# A nanobody against a Cytophagaceae phosphohistidine phosphatase

The starting design was a nanobody seated against helix, loop and strand residues of a phosphohistidine phosphatase from Cytophagaceae. The structures and binding effects described here, however plausible, were computed rather than measured.

Target sequence: MLDLILIRHAHAGPHIEPDFDRKLSSRGEIEAQQAAQVLKYSNHNPGLWLVSSAIRSHQTADILLESNSNLLLDRKNDPKWYEASGSLYQNYLELESCTTIYLVAHNPSISYLASYLSNTNIFMEPGNIVHLQWNKLDSWKEITKASASVNYHFYGK

Starting binder: QVQLQESGGGLVQAGGSLRLSCAASGSTGGILTMGWYRQAPGKEREFVATINRDGDTSYADSVKGRFTISRDNAKNTVYLQMNSLKPEDTAVYYCAVLRIRGGTILPSSRYWGQGTQVTVSS

Predicted structure:
């Protein structure tokens, strides 16, 4: 069984230079707190947290983990999630061995990945969560187009 | 820093029970999660159970329904009730706490005890 919890970072403030350092807005902090409650009551297993090094992604992950720290086995912060395509996201996931992964990252790549793996048109707004599930796979190297079921999509509204 | 003291390990026959305790002392502010890991000879350390400040729990599949984690926040103490013990539960059990101080939550924010031996004889 594989579980992939895709999380788009919450709403960020106005554009700044460098964009990498753009922080969550006050709305984004509220969105992340709401997403944290969804994780708390969704009966997830603990797993590997893969977090983009963009500041808004770190802040989103920290807010989620404040009330869900029992879901953290390990955390890897990496800039590769910041500008990589959705197909590169899949390539990076294929390197991991933990069967439950939480990915905190960016559009358009995270929405593309969710849509590709589930064969469902998924657009993730800021702070959204998509839980993809594979009941019969044990390796991320086996994931393919249309291979996942969507357990839920939290829209934040 | 944080000091962790495990107790309650020992030798038990298969089907038996043990209760592990771990008390945290020293710089205990900011403890979010307390938990247990184990390491059998020749194997990597593996997750067993965790509990957060709100009492939400997580368990490894291999121990679900047999082990129960609990926490006394006032004493900064975590417990592991281990029932229906099997020879494959034989390991050194490590207490772990995840502690944060004003920053990003990282694996390096986790602190470890010295371990307590649990041996389950067939």
């Amino acid at each position: 069984m594989l579980d992939l919890i895709l999380i788009r970072h919450a709403h960020a403030g106005p554009h700044i230079e460098p964009d990498f350092d753009r922080k969550l807005s006050s709305r984004g902090e509220i969105e992340a707190q709401q997403a944290a409650q969804v994780l708390k009551y969704s009966n997830h297993n603990p797993g590997l947290w893969l977090v983009s090094s963009a500041i808004r992604s770190h802040q989103t992950a920290d807010i989620l983990l404040e009330s869900n720290s029992n879901l953290l086995l390990d955390r890897k912060n990496d800039p590769k999630w910041y500008e990589a395509s959705g197909s590169l996201y899949q390539n990076y996931l294929e390197l991991e061995s933990c069967t439950t992964i939480y990915l905190v990252a960016h559009n358009p790549s995270i929405s593309y990945l969710a849509s590709y793996l589930s064969n469902t048109n998924i657009f993730m707004e800021p702070g959204n969560i998509v839980h993809l599930q594979w009941n019969k796979l044990d390796s991320w190297k086996e994931i393919t187009k249309a291979s996942a079921s969507v357990n839920y999509h939290f829209y934040g509204k | 820093q944080v000091q962790l003291q495990e107790s309650g390990g020992g030798l038990v026959q298969a089907g038996g029970s043990l209760r592990l305790s771990c008390a945290a002392s020293g710089s205990t502010g900011g403890i979010l999660t307390m938990g247990w890991y184990r390491q059998a000879p020749g194997k990597e350390r593996e997750f067993v159970a965790t509990i957060n400040r709100d009492g939400d729990t997580s368990y490894a599949d291999s121990v679900k329904g047999r082990f129960t984690i609990s926490r006394d926040n006032a004493k900064n103490t975590v417990y592991l009730q281990m029932n229906s013990l099997k020879p494959e539960d034989t390991a050194v059990y490590y207490c772990a706490v995840l502690r944060i101080r004003g920053g990003t939550i990282l694996p390096s924010s986790r602190y470890w005890g010295q371990g307590t031996q649990v041996t389950v004889s067939s």

Numbering runs sequentially along each chain, without an antibody scheme. The binder's CDR1 rested on target Ser69, CDR2 gathered around target Asn70 and Lys40, and CDR3 lay across target Asp62, Leu65 and Leu72 through Arg75. From the framework, Phe47 leaned on target Pro46 and Leu73.

## The CDR3 margin and the CDR2 hydrogen bonds

The first mutant carried L106D, at a binder leucine that only grazed target Asn77. With this change, the binder was predicted to bind far less readily, and the starting design was kept. No reliable pose emerged, and so faint a contact did not explain the loss.

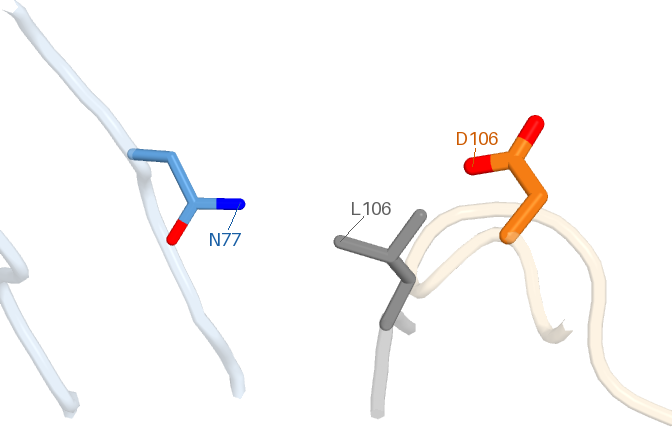
L106D is overlaid on the earlier pose near target Asn77, with the old side chain gray, the new one orange and the target blue. Throughout, dashed lines are the polar contacts of just the one model drawn; the description keeps to bonds found in a majority of the models.

N52A and S58H came together. Binder Asn52 and Ser58 both hydrogen-bonded to target Asn70; the former also bonded to the target's Ser67 backbone, and the latter touched its Pro46. Once both changes were in place, modelled binding was far looser, and they were dropped. The binder could not be placed with confidence. Alanine lacks a polar side chain and histidine needs more room than serine, so either could have disrupted the network.

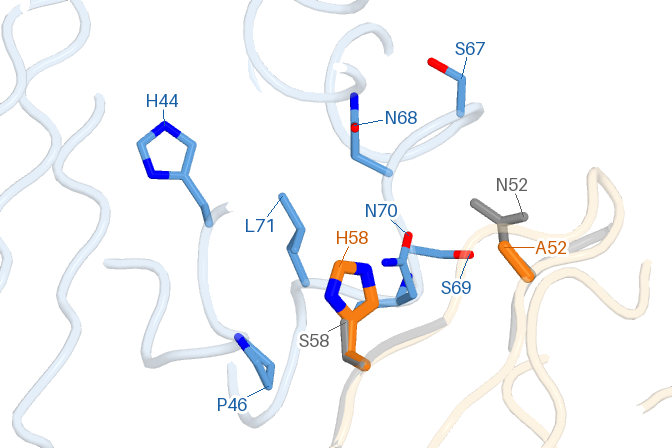
N52A and S58H are overlaid on the earlier pose beside target Pro46, Ser67 and Asn70.

T57A altered a binder threonine that just brushed target Asn70. Predicted affinity held about steady, and the starting design remained the best design so far. Alanine brushed the same residue, while binder Pro107 lost its contact with target Asp74. The threonine side chain apparently contributed little.

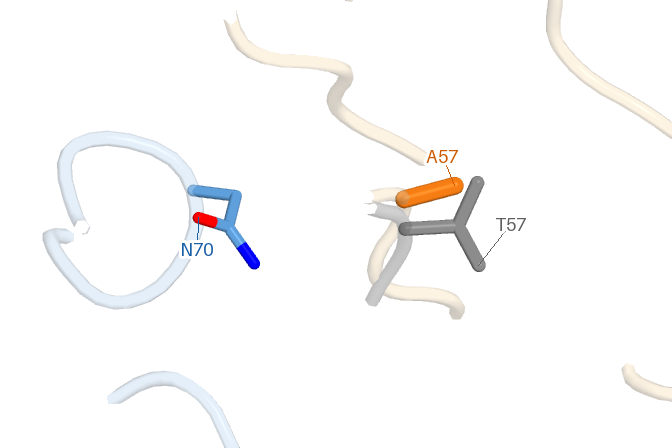
T57A is shown beside target Asn70.

## CDR3 and CDR1 along the target helix

L98Y replaced a binder leucine in marginal contact with target Ser69 and Leu72. Carrying tyrosine, the binder was expected to bind far less readily, so leucine stayed. The pose was uncertain; perhaps the larger, stiffer ring did not fit at the base of CDR3.

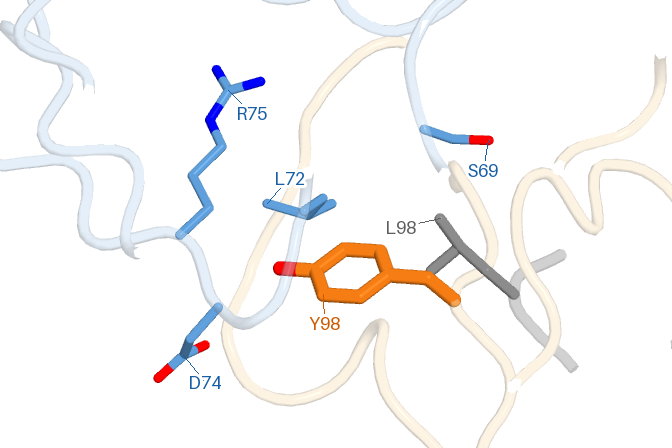
L98Y is shown with target Ser69, Leu72, Asp74 and Arg75.

I100R changed a CDR3 isoleucine that had no lasting contact with the target. Once arginine was in place, the modelled binder bound far more tightly, and this mutant became the best design so far. Binder Arg100 formed a salt bridge with target Glu66, and binder Leu106 settled against target Arg75. The long, positive side chain probably exploited a charge that isoleucine could not pair with.

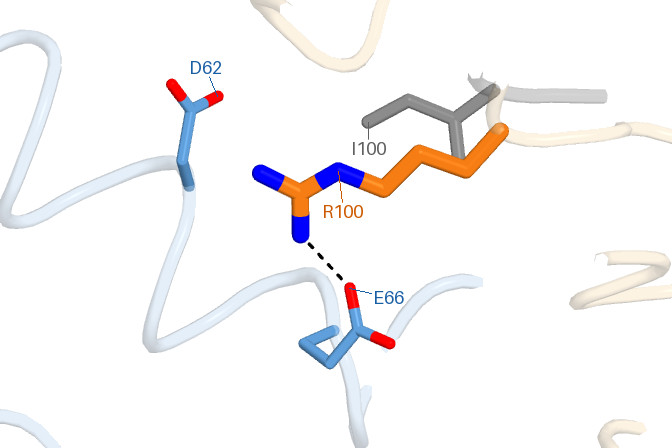
I100R is shown with target Asp62 and Glu66.

In CDR1, L32T replaced a leucine that lay against target Ser69. Computed affinity fell sharply, and the change was discarded. No dependable pose was found. The shorter, more polar threonine may have supported this loop less well.

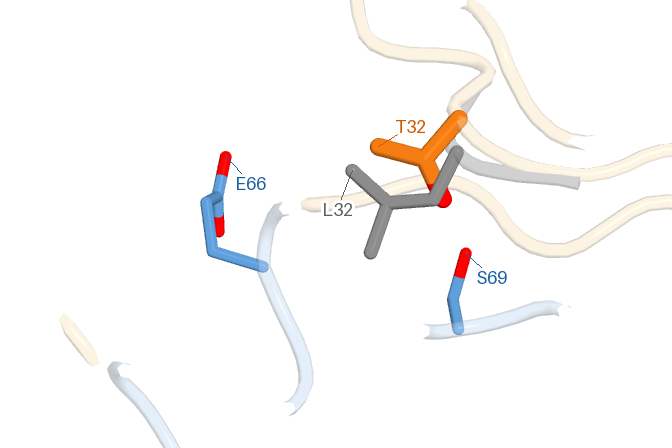
L32T is overlaid on the earlier pose near target Glu66 and Ser69.

I105E changed a binder isoleucine that rested on target Leu65 while its backbone hydrogen-bonded to target Asp62 and Arg75. With glutamate, the binder was predicted to bind far less readily, so isoleucine was retained. The pose was unresolved, but a negative charge would plausibly sit poorly between a leucine and an aspartate.

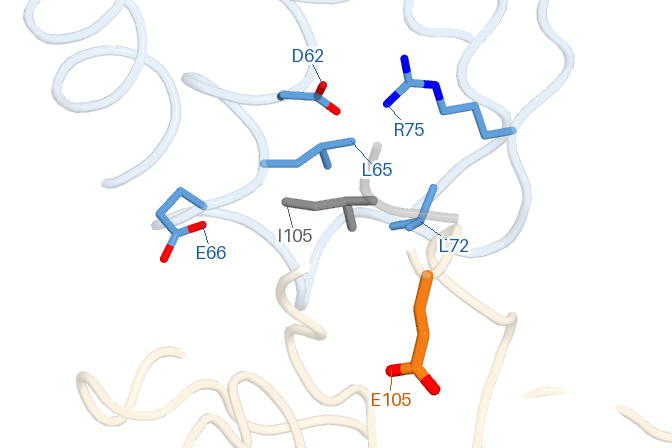
I105E is overlaid on the earlier pose among target Asp62, Leu65 and Arg75.

The next mutant combined T33S with T57A. Binder Thr33 sat against target Ser69, and binder Thr57 skimmed target Asn70. Once both were changed, predicted binding was tighter, and the pair joined I100R in the best design so far. Both positions kept their contacts. The backbone of binder Leu32 gained a hydrogen bond to target Ser69, while binder Thr50 lost its bond to the target's Asn70 backbone. The smaller serine may have let CDR1 settle closer, although T33S was never tested alone.

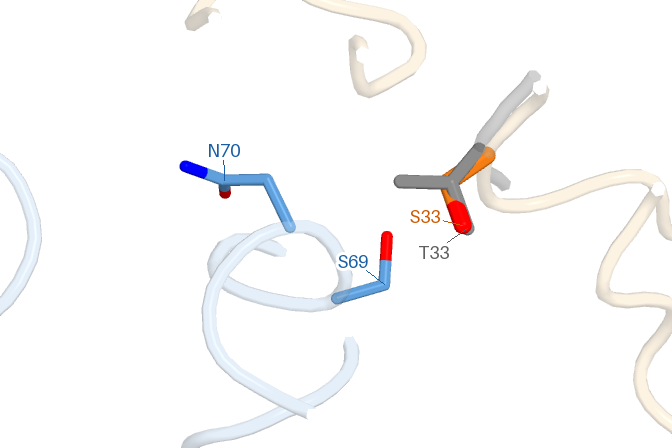
T33S is shown with target Ser69 and Asn70.

## The surface around target Ser69 and Asn70

S58Y was paired with L106Y. Binder Ser58 touched target Pro46 and hydrogen-bonded to target Asn70, whereas binder Leu106 now only grazed target Arg75 and Asn77. Expected affinity fell steeply, and neither change was kept. There was no trustworthy pose. Tyrosine may have crowded the serine's niche, but the two effects could not be separated.

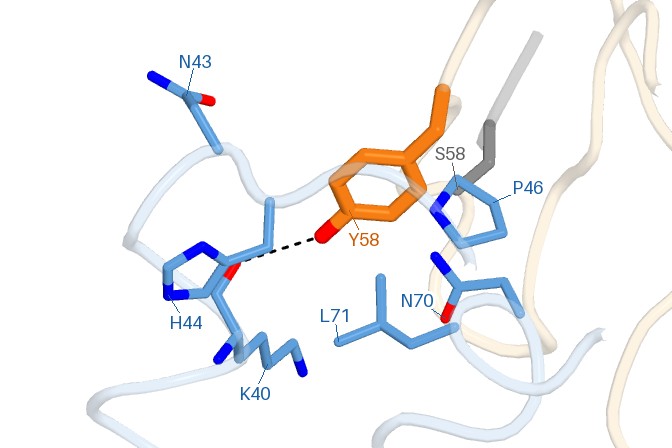
S58Y is shown with target Lys40, Pro46 and Asn70.

S33Y replaced the binder's new serine, which lay against target Ser69. Bearing this change, the binder was predicted to bind far less readily, and serine stayed. No clear pose emerged. Since serine and threonine had both been accommodated, the space was probably too small for a ring.

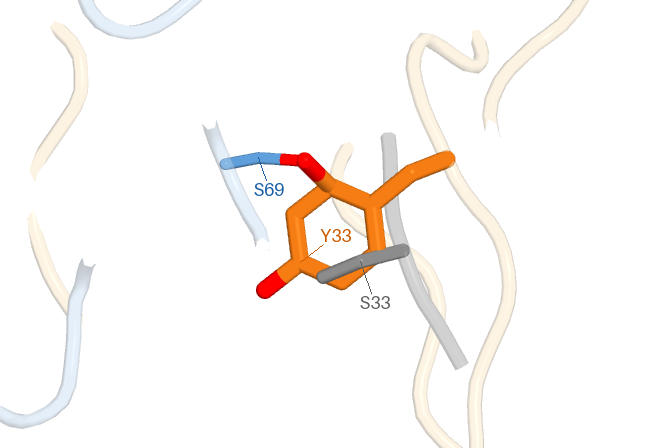
S33Y is shown beside target Ser69.

## CDR3 between target Leu65 and Asn77

I105Q and P107W were made together. Binder Ile105 lay against target Asp62 and Leu65, with backbone bonds to Asp62 and Arg75, and binder Pro107 rested on target Leu72, Asp74 and Arg75. Once both were replaced, modelled binding was far looser, and the pair was rejected. Binder Gln105 lost the backbone bonds and merely skimmed target Ile55 and His58, while binder Trp107 covered target Asp62, Leu65, Leu72 and Arg75. The loop appeared to have shifted, with tryptophan taking isoleucine's place, though either change could have caused this.

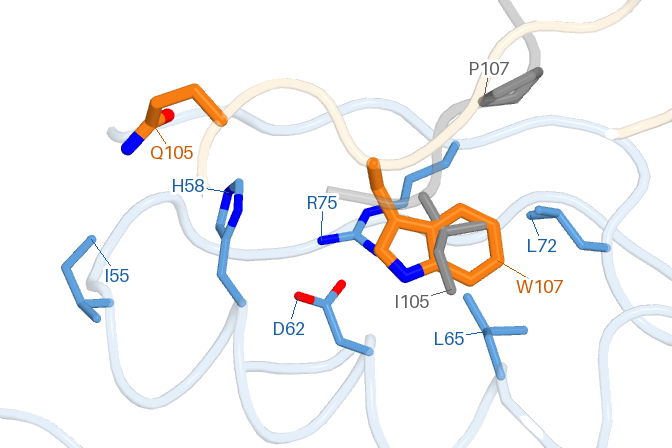
I105Q and P107W are shown near target Ile55, His58, Asp62, Leu65, Leu72 and Arg75, with the old binder overlaid on the new pose.

I105L exchanged the same binder isoleucine, against target Asp62 and Leu65, for its isomer. Predicted affinity dropped greatly, and isoleucine remained. The mutant had no reliable pose. Hydrophobicity alone seemed insufficient, and isoleucine's branching near the backbone may have helped shape the loop.

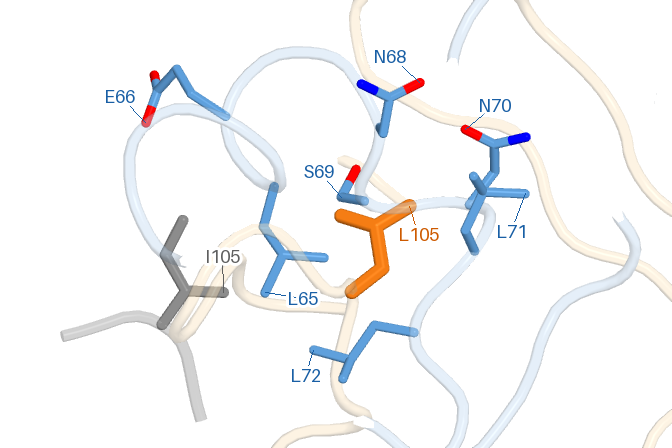
I105L is overlaid on the earlier pose near target Leu65, Glu66 and Leu72.

L106D was then made in the design carrying T33S, T57A and I100R, where the leucine lightly touched target Arg75 and Asn77. With aspartate, the binder was predicted to bind more readily, and this became the best design so far. Binder Asp106 made no persistent target contact, so the contacts did not explain the gain. The same change had fared far worse in the starting design, suggesting that its effect depended on the surrounding sequence.

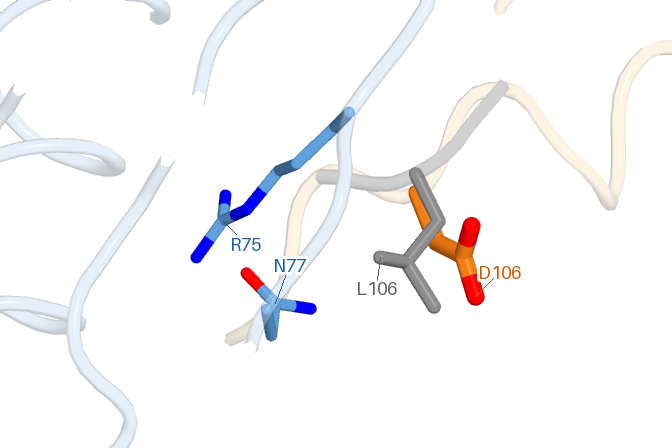
L106D is shown with target Arg75 and Asn77.

## Polar contacts at target Lys40, Glu66 and Asn70

D54L replaced a CDR2 aspartate that lay against target Lys40 and formed a salt bridge with it. Once leucine was present, computed binding was looser, and aspartate was kept. Binder Leu54 touched target Ser67 instead, which probably did not make up for the lost charge pair.

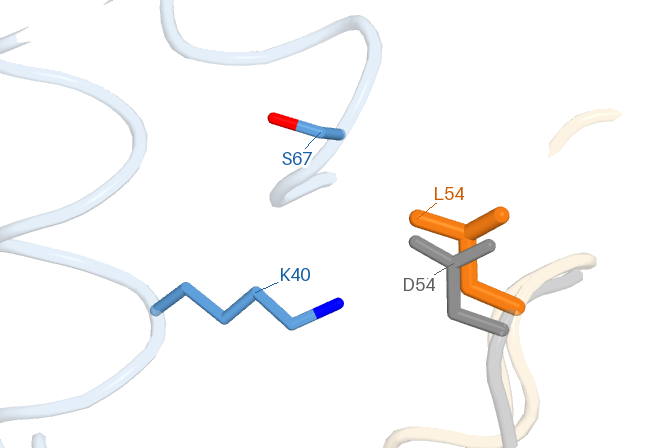
D54L is shown with target Lys40 and Ser67.

S58N and R100V altered the binder serine that engaged target Pro46 and Asn70 and the arginine that paired with target Glu66. Predicted affinity fell a long way, and neither was carried forward. Binder Asn58 still touched Pro46 and hydrogen-bonded to Asn70, but its bond to the target backbone moved from Asn70 to His44. Binder Val100 found no steady partner. Elsewhere, binder Leu32 gained contact with target Ser69, and binder Lys64 lost its hydrogen bond to target Asn45. The missing salt bridge was a likely contributor, though this mutant isolated neither change.

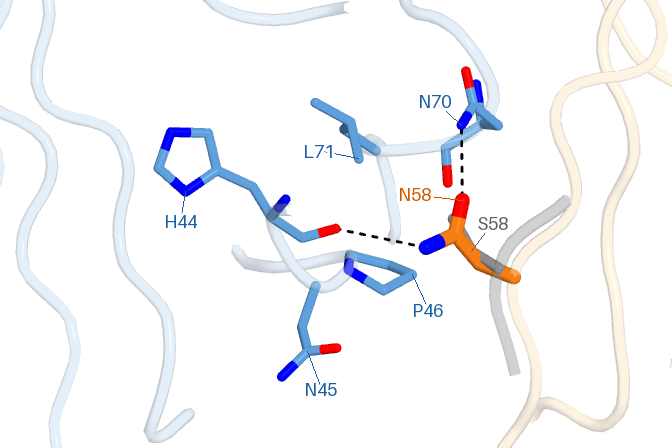
S58N is shown with target His44, Asn45, Pro46 and Asn70.

## The interface as a whole

The best design overall carried T33S, T57A, I100R and L106D. It was predicted to bind far better than the start, with a confidently modelled interface.

Final binder: QVQLQESGGGLVQAGGSLRLSCAASGSTGGILSMGWYRQAPGKEREFVATINRDGDASYADSVKGRFTISRDNAKNTVYLQMNSLKPEDTAVYYCAVLRRRGGTIDPSSRYWGQGTQVTVSS

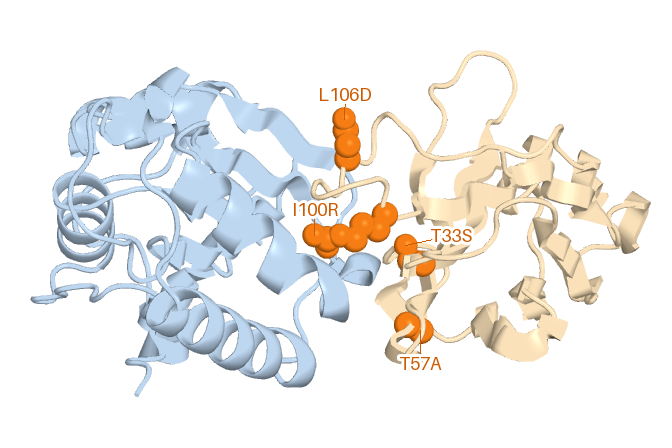
The final complex is shown with the target pale blue, the binder pale orange and the side chains changed from the start as orange spheres.

The predictions favored a binder that matched the target's charges: acidic Asp54 and Asp56 facing target Lys40, and basic Arg53 and Arg100 facing target Glu66. Around target Ser69 and Asn70, they favored compact polar side chains, namely binder Ser33, Asn52 and Ser58, with leucine retained at binder positions 32 and 98. In CDR3, the preferred arrangement put Ile105 on target Asp62 and Leu65, Pro107 on target Leu72, Asp74 and Arg75, and Arg110 in hydrogen bonds with the target backbone at Leu72 and Leu73. Binder Phe47, never varied, supplied an aromatic contact with target Pro46 and Leu73.

The predictions argued against tyrosine at binder positions 33 and 98, against replacing Ile105 even with leucine, and against giving up salt bridges. Larger residues at binder position 58 also fared poorly, though only paired changes tested them. Aspartate at binder position 106 was favored only with the other retained changes in place.